Minibinder variants against an integron-associated effector binding domain protein

The starting design was a helical minibinder of 90 residues, directed at an integron-associated effector binding protein domain-containing protein. Every structure and outcome described here was computed, not measured.

Target sequence: MTDYPVVHELGRIDVVEREDASALSRDVPGDLVTVQAAWPAFEGEFDSLQGRAMMGLVYDGVYRLSSVRLDRDDDNPLDLDETVIPGGTYLRLRLRGTAPEIYGQIGPAFDELFAHADHDTSRPHIEHYRREGEVDCLVPVRHIVDAR

Starting design: SMERLKELVEEHKELLEELIRASRRVGDHENPASAYRIMYSAHQLIEAGEEAIAKGEAPEKLISELEAIAEIMKELIEKLEAIAEEIESN

Co-folded model of the target and the binder:
Amino acid sequence: MTDYPVVHELGRIDVVEREDASALSRDVPGDLVTVQAAWPAFEGEFDSLQGRAMMGLVYDGVYRLSSVRLDRDDDNPLDLDETVIPGGTYLRLRLRGTAPEIYGQIGPAFDELFAHADHDTSRPHIEHYRREGEVDCLVPVRHIVDAR
Amino acid sequence: SMERLKELVEEHKELLEELIRASRRVGDHENPASAYRIMYSAHQLIEAGEEAIAKGEAPEKLISELEAIAEIMKELIEKLEAIAEEIESN
């Protein structure tokens, strides 16, 4: 029962459970140009990006650039917010492919996820750029309904 | 204008290819997430631009976004090329 019943051309929709994750973050307006300009500035706050999970959390009108907190962040000297990446149940579509074609799949991936989700609008959808050619798309859901 | 939109879309395609090449020289553990995020944005703007061209439209907001993202891509390409050169020289 871990798989959602739909197999899509982009891949399998998985049901995943996540725990809350402590994060260092920065909120910006959710427009394209502002978000893209904010990423290098956000990344520049860290001495090293090694080992960091970097996620974009999309709220209504607000984009939260987020990095999961690491042990070396214990003394938070950074001018960043301390937040929680919300846990709970998500639908996930894990994209694998080559640039640039894979990036054309992200929009359709979220369309498909939202079409199947009992969307929990109190939590953001999440973009996780894992590495070249690997993108996790996640949509939060209120509960998994095995409807008839 | 339509001429400007067409020019920007072609520039975006060229910059995206350049960015992908620079990103591959750097490798995954040295690449910032912004490199992958902007590839997504650039791809989306190329598609939107081609759709607008097909409809005979040249929205000012789209042109402005293409101009801004192109400048961000150019800056990131330069940063990645510098990182790659440092890596390759060691």

Binder helix 2 formed most of the interface, running from target W39 and E43 past Y129 to Y103 and L32. Helix 1 lay against target A99, P100 and E132, while helix 3 covered target V33, Q36 and A37.

Trial 1 combined Y36R in helix 2 with E65K in helix 3. Y36 had touched target Y129, R131 and E132, hydrogen bonding to the E132 backbone, and E65 had touched target V33. Computed binding held level, and the start remained the current lead. R36 bonded to the target Y129 backbone instead, K65 only grazed V33, and binder R24 lost its salt bridge to target E132. Gains and losses may have cancelled.

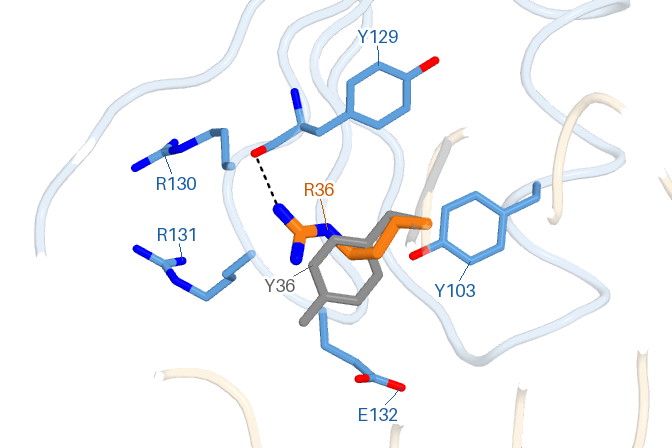
Y36R beside target Y103, Y129, R131 and E132, with the old side chain gray, the new one orange and target residues blue. Each close-up shows one of several predicted models, with close polar atoms joined by dashes; the text counts only contacts that most of the models share.

Trial 2 replaced the same tyrosine, beside target Y129, R131 and E132, through Y36H. Computed binding was essentially unchanged, and the mutation was not kept. Histidine preserved those contacts and the backbone hydrogen bond and reached target Y103, suggesting that either ring could serve.

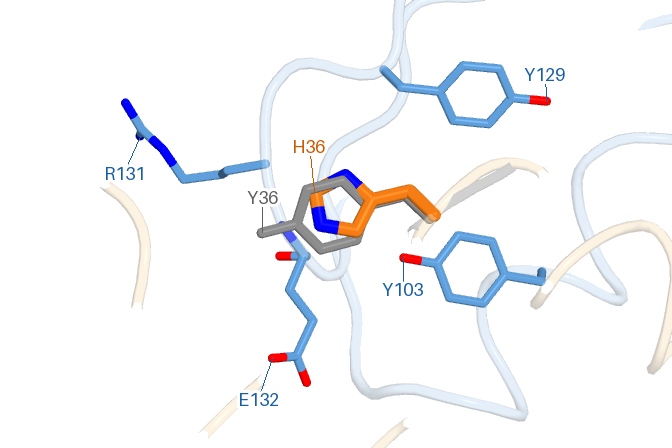
Y36H among target Y103, Y129, R131 and E132.

Trial 3 made I69V in helix 3, where isoleucine had rested against target V33 and Q36. Computed binding went up, making this the current lead. Valine only brushed target L32, V33 and Q36, while binder I38 gained contact with target P40. The shorter side chain may have let the neighboring helix settle, though the contacts gave no clear explanation.

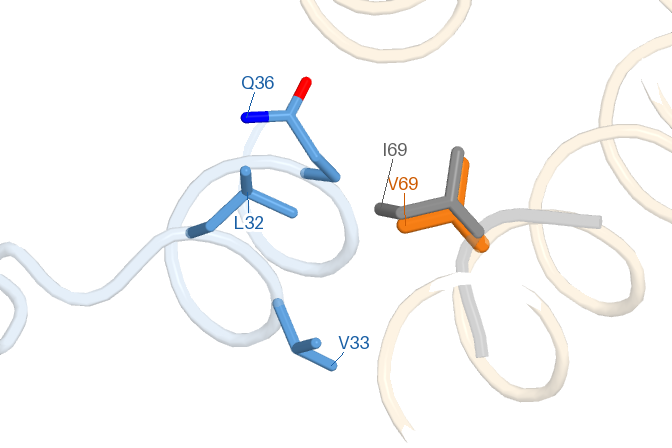
I69V near target L32, V33 and Q36.

Trial 4 paired P32F, in the loop before helix 2, with I38A in that helix. P32 had skimmed target E43 and L49, and I38 had contacted target Q36 and P40. Computed binding rose, and both mutations were carried forward. F32 lay against target L49, while A38 hardly reached Q36. Added hydrophobic contact or reduced crowding could have contributed.

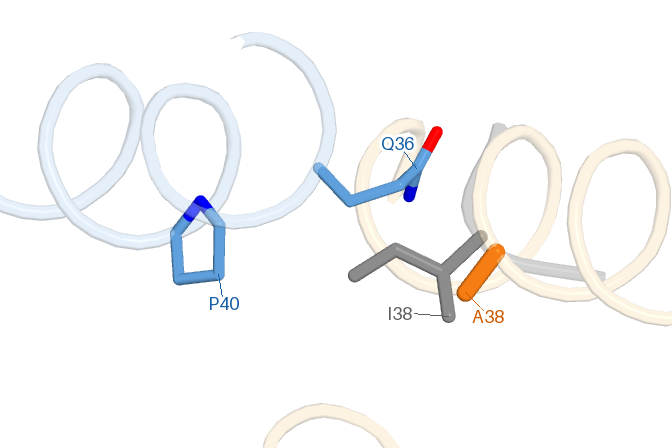
I38A beside target Q36 and P40.

Trial 5 introduced H29Q in the loop and R37F in helix 2. H29 had grazed target Q50. R37 had contacted target Q36, W39 and Y129, with hydrogen bonds to Q36 and Y129 and a salt bridge to E127. The pair raised computed binding and became the current lead. Q29 stayed peripheral, but F37 nestled among target L32, V35, Q36, W39, Y63 and Y129, and binder E30 and N31 gained hydrogen bonds to the target L49 backbone. This largely hydrophobic pocket probably suited a ring better than a charge, although neither mutation was tested alone.

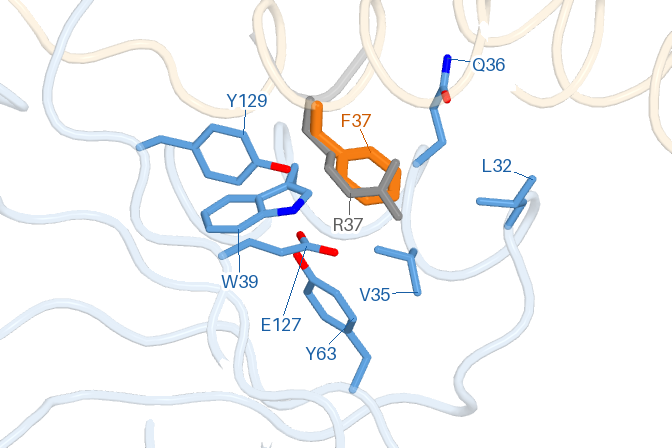
R37F among target L32, V35, Q36, W39, Y63, E127 and Y129.

Trial 6 placed E65P in helix 3, where glutamate had lightly touched target L32 and V33. Computed binding went down, so E65 stayed. Proline still grazed V33, but binder N31 and H43 lost hydrogen bonds to the target backbone. Lacking an amide hydrogen, proline may have disturbed the helix and shifted the binder.

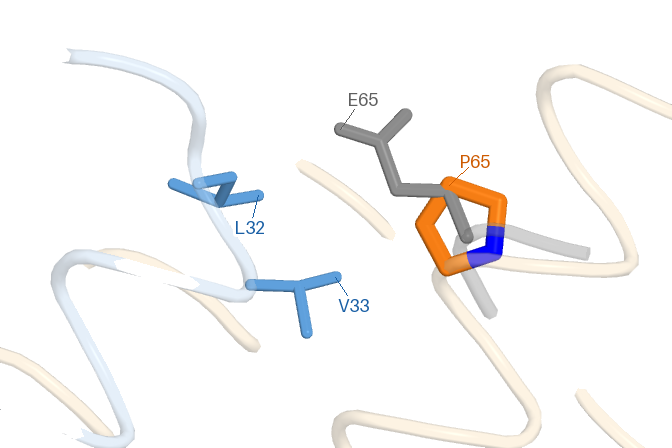
E65P near target L32 and V33.

Trial 7 tested F32I at the loop residue resting on target L49. This lowered computed binding and was dropped. Isoleucine made only glancing contact with target E43 and L49, and binder N31 lost its bonds to the target L49 and Y129 backbones. The longer reach of phenylalanine probably helped hold the loop in place.

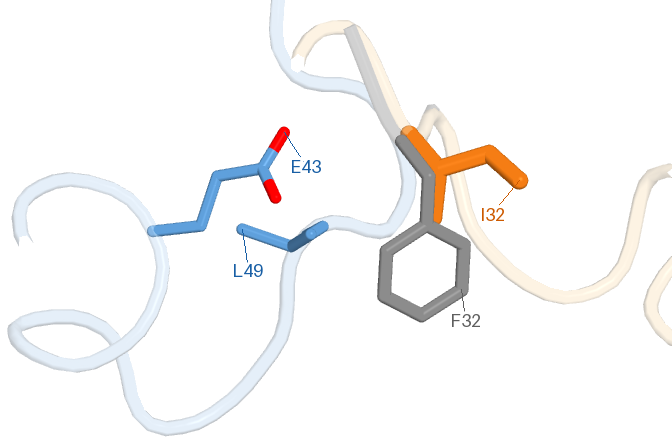
F32I beside target E43 and L49.

Trial 8 made Q44L in helix 2, where glutamine had just reached target L32. Computed binding stayed about the same, and the current lead stood. Leucine fitted more closely against L32, but extra hydrophobic contact at this edge apparently added little.

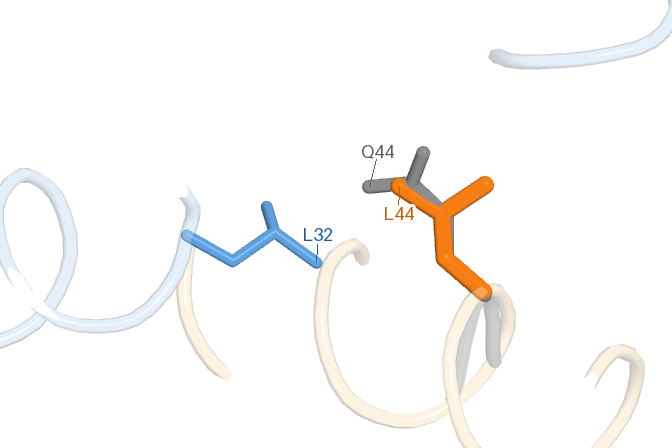
Q44L next to target L32.

Trial 9 combined Y40V and H43L in helix 2. Y40 had contacted target I106, while H43 had lain against target P100, Y103 and G104 and bonded to the P100 backbone. Computed binding fell, and neither was kept. V40 touched Y103 instead of I106, and L43 retained P100 and Y103 without the hydrogen bond. Shorter reach or the missing polar group could explain the decline.

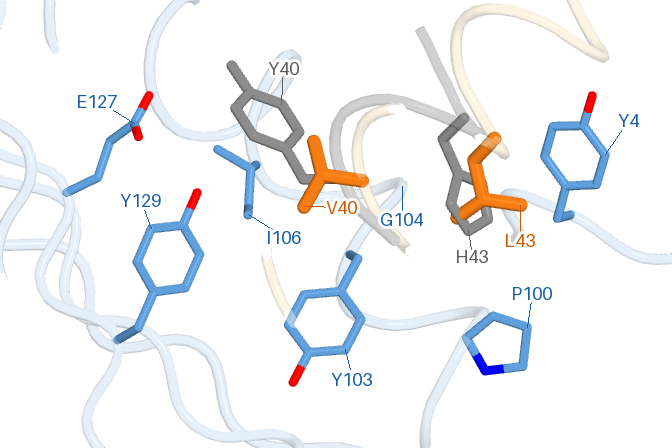
H43L and Y40V near target P100, Y103, G104 and I106.

Trial 10 joined R24A in helix 1 with S41D in helix 2. R24 had bonded to the target A99 backbone, and S41 had touched target L32 and bonded to Q36. Computed binding dropped sharply, and the pair was discarded. A24 had no lasting target contact, and D41 kept only L32. Besides the lost hydrogen bonds, placing a carboxylate against leucine was probably costly.

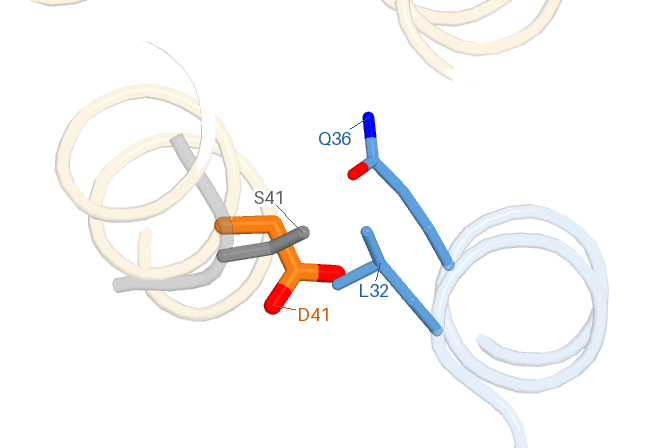
S41D beside target L32 and Q36.

Trial 11 made S34I and F37M in helix 2. S34 had touched target W39 and P40 and bonded to E43 through both side chain and backbone, while F37 had filled the aromatic pocket. A large fall in computed binding ruled the pair out. I34 touched E43 without either bond. M37 kept target W39, Y63 and Y129 and made a backbone hydrogen bond to Q36, but lost L32 and V35. Both sites plausibly contributed.

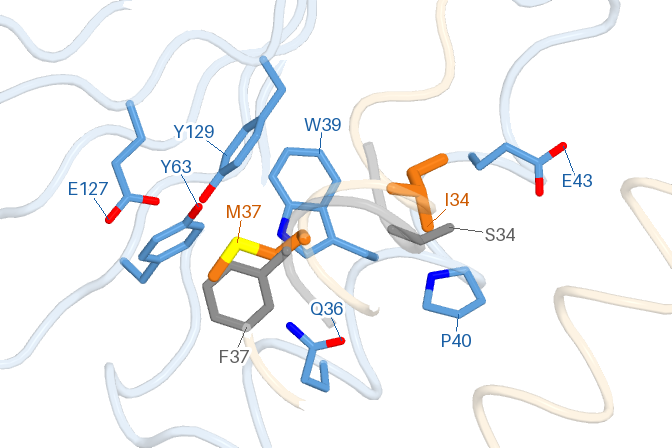
F37M and S34I among target Q36, W39, P40, E43, Y63 and Y129.

Trial 12 paired L16V in helix 1 with L45M in helix 2. L16 had brushed target P100, and L45 had rested on target L32. Computed binding declined, so both leucines stayed. V16 met P100 more fully, but M45 scarcely reached L32, and binder H43 lost its hold on P100. Those losses may have outweighed the gain.

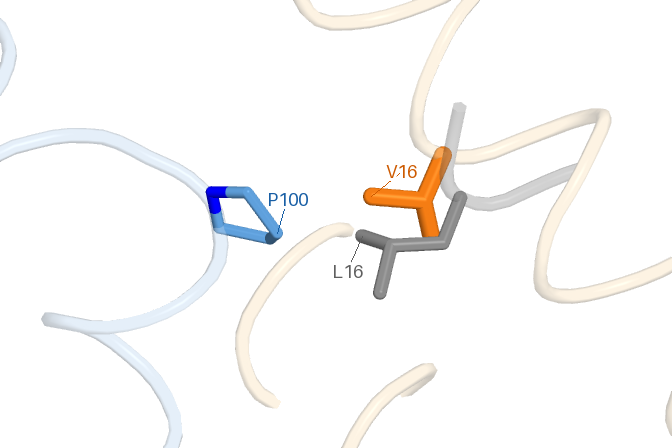
L16V next to target P100.

Trial 13 combined R24A with the loop mutation D28Y. R24 had bonded to the target A99 backbone, and D28 had formed a salt bridge with target R131. Computed binding went down, leaving the current lead in place. Neither new residue held steady contact with the target, so losing one or both polar links was the likely cause.

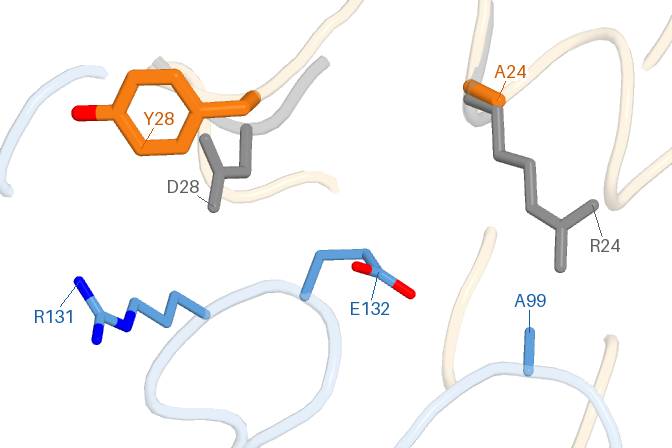
D28Y and R24A near target A99, R131 and E132.

Trial 14 introduced F32H and S34Y, where F32 had covered target L49 and S34 had met target W39, P40 and E43. Computed binding fell steeply, and the variant was set aside. H32 merely grazed E43, while Y34 kept the backbone bond to E43 but lost the side-chain one. Binder E30 also left target L49 and Q50, suggesting a displaced loop.

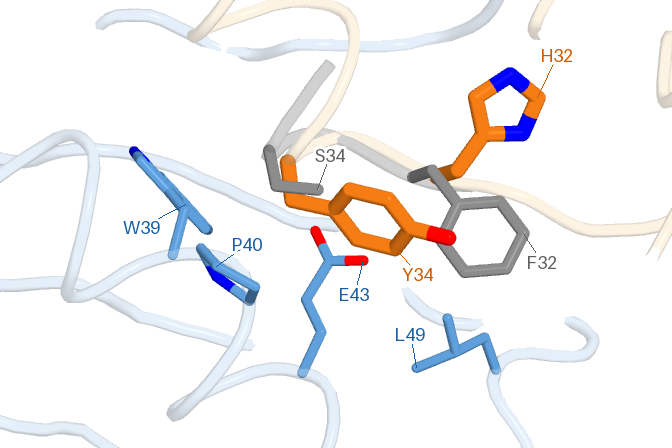
S34Y and F32H beside target W39, P40, E43 and L49.

Trial 15 tested S34T alone, at the serine bonded to target E43 beside W39 and P40. Computed binding went far down, and serine was retained. Threonine kept those contacts and even added a bond to the W39 backbone, so its own contacts did not explain the result. Binder E30 again left target L49 and Q50. As isoleucine, tyrosine and threonine all accompanied large losses, the site may have had no room for anything bigger than serine.

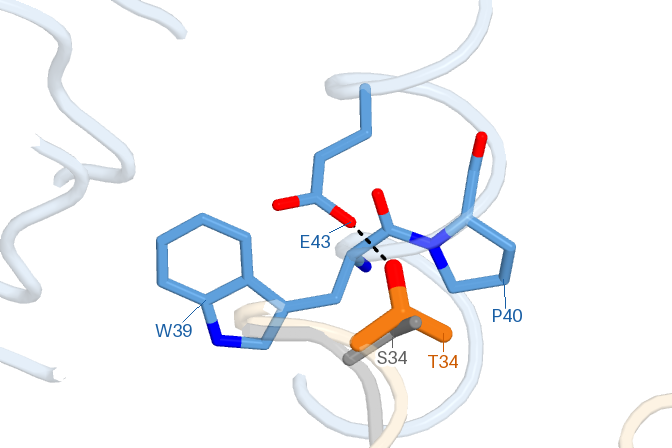
S34T beside target W39, P40 and E43.

Trial 16 paired D28R with Y40I. D28 had formed the salt bridge to target R131, and Y40 had touched target I106. The result was a large decrease in computed binding, and neither was adopted. I40 contacted target Y103, I106 and Y129, while R28 put a positive charge beside R131. Repulsion was a plausible cause, though losing the tyrosine ring may also have mattered.

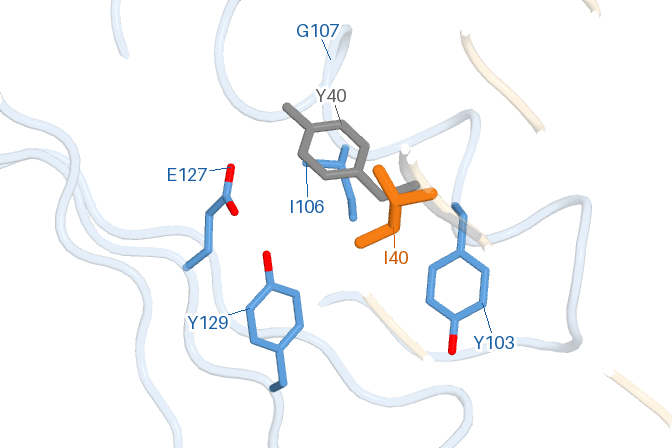
Y40I among target Y103, I106 and Y129.

Trial 17 made Q29T in the loop and A33F at the start of helix 2. Q29 had skimmed target Q50 and G51, and A33 had sat against target W39, M54 and Y129 with a backbone bond to E43. Computed binding plunged, and the current lead stood. T29 made no stable contact. F33 kept alanine's partners, but binder N31 lost bonds to the target L49 and R52 backbones, perhaps because the bulky ring pushed the loop away.

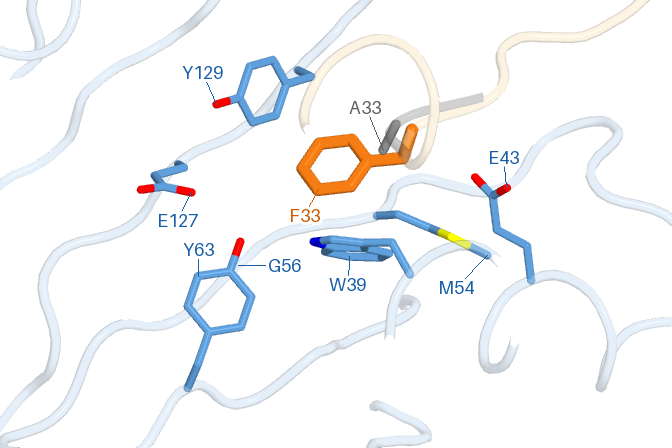
A33F among target W39, E43, M54 and Y129.

The best design overall came from trial 5 and carried H29Q, P32F, R37F, I38A and I69V. Its computed binding was far above that of the start, and its interface was predicted with confidence.

Final design: SMERLKELVEEHKELLEELIRASRRVGDQENFASAYFAMYSAHQLIEAGEEAIAKGEAPEKLISELEAVAEIMKELIEKLEAIAEEIESN

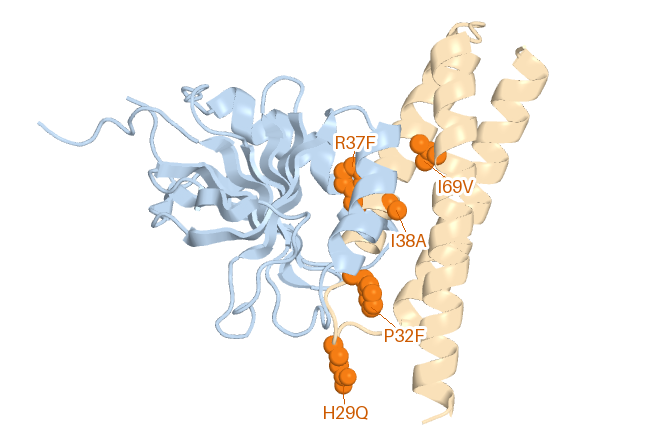
The final complex, with the target pale blue, the binder pale orange and side chains that differ from the start as orange spheres.

The predictions favored an interface carried by binder helix 2 and the preceding loop. Phenylalanine suited position 32 against target L49 and probably position 37 in the pocket around target W39, Y63 and Y129. Small residues were favored nearby, most clearly binder S34 at target E43 and probably A33, as was valine at 69 in helix 3. Paired mutations gave less certain support for keeping binder D28 opposite target R131, the hydrogen bonds of binder R24, S41 and H43, and the hydrophobic contacts of binder Y40 and L45. Binder positions 36 and 44 tolerated the changes tried. The predictions argued against extra bulk at 34 and proline at 65 and, more tentatively, against a large ring at 33, a positive charge at 28 or a negative charge at 41.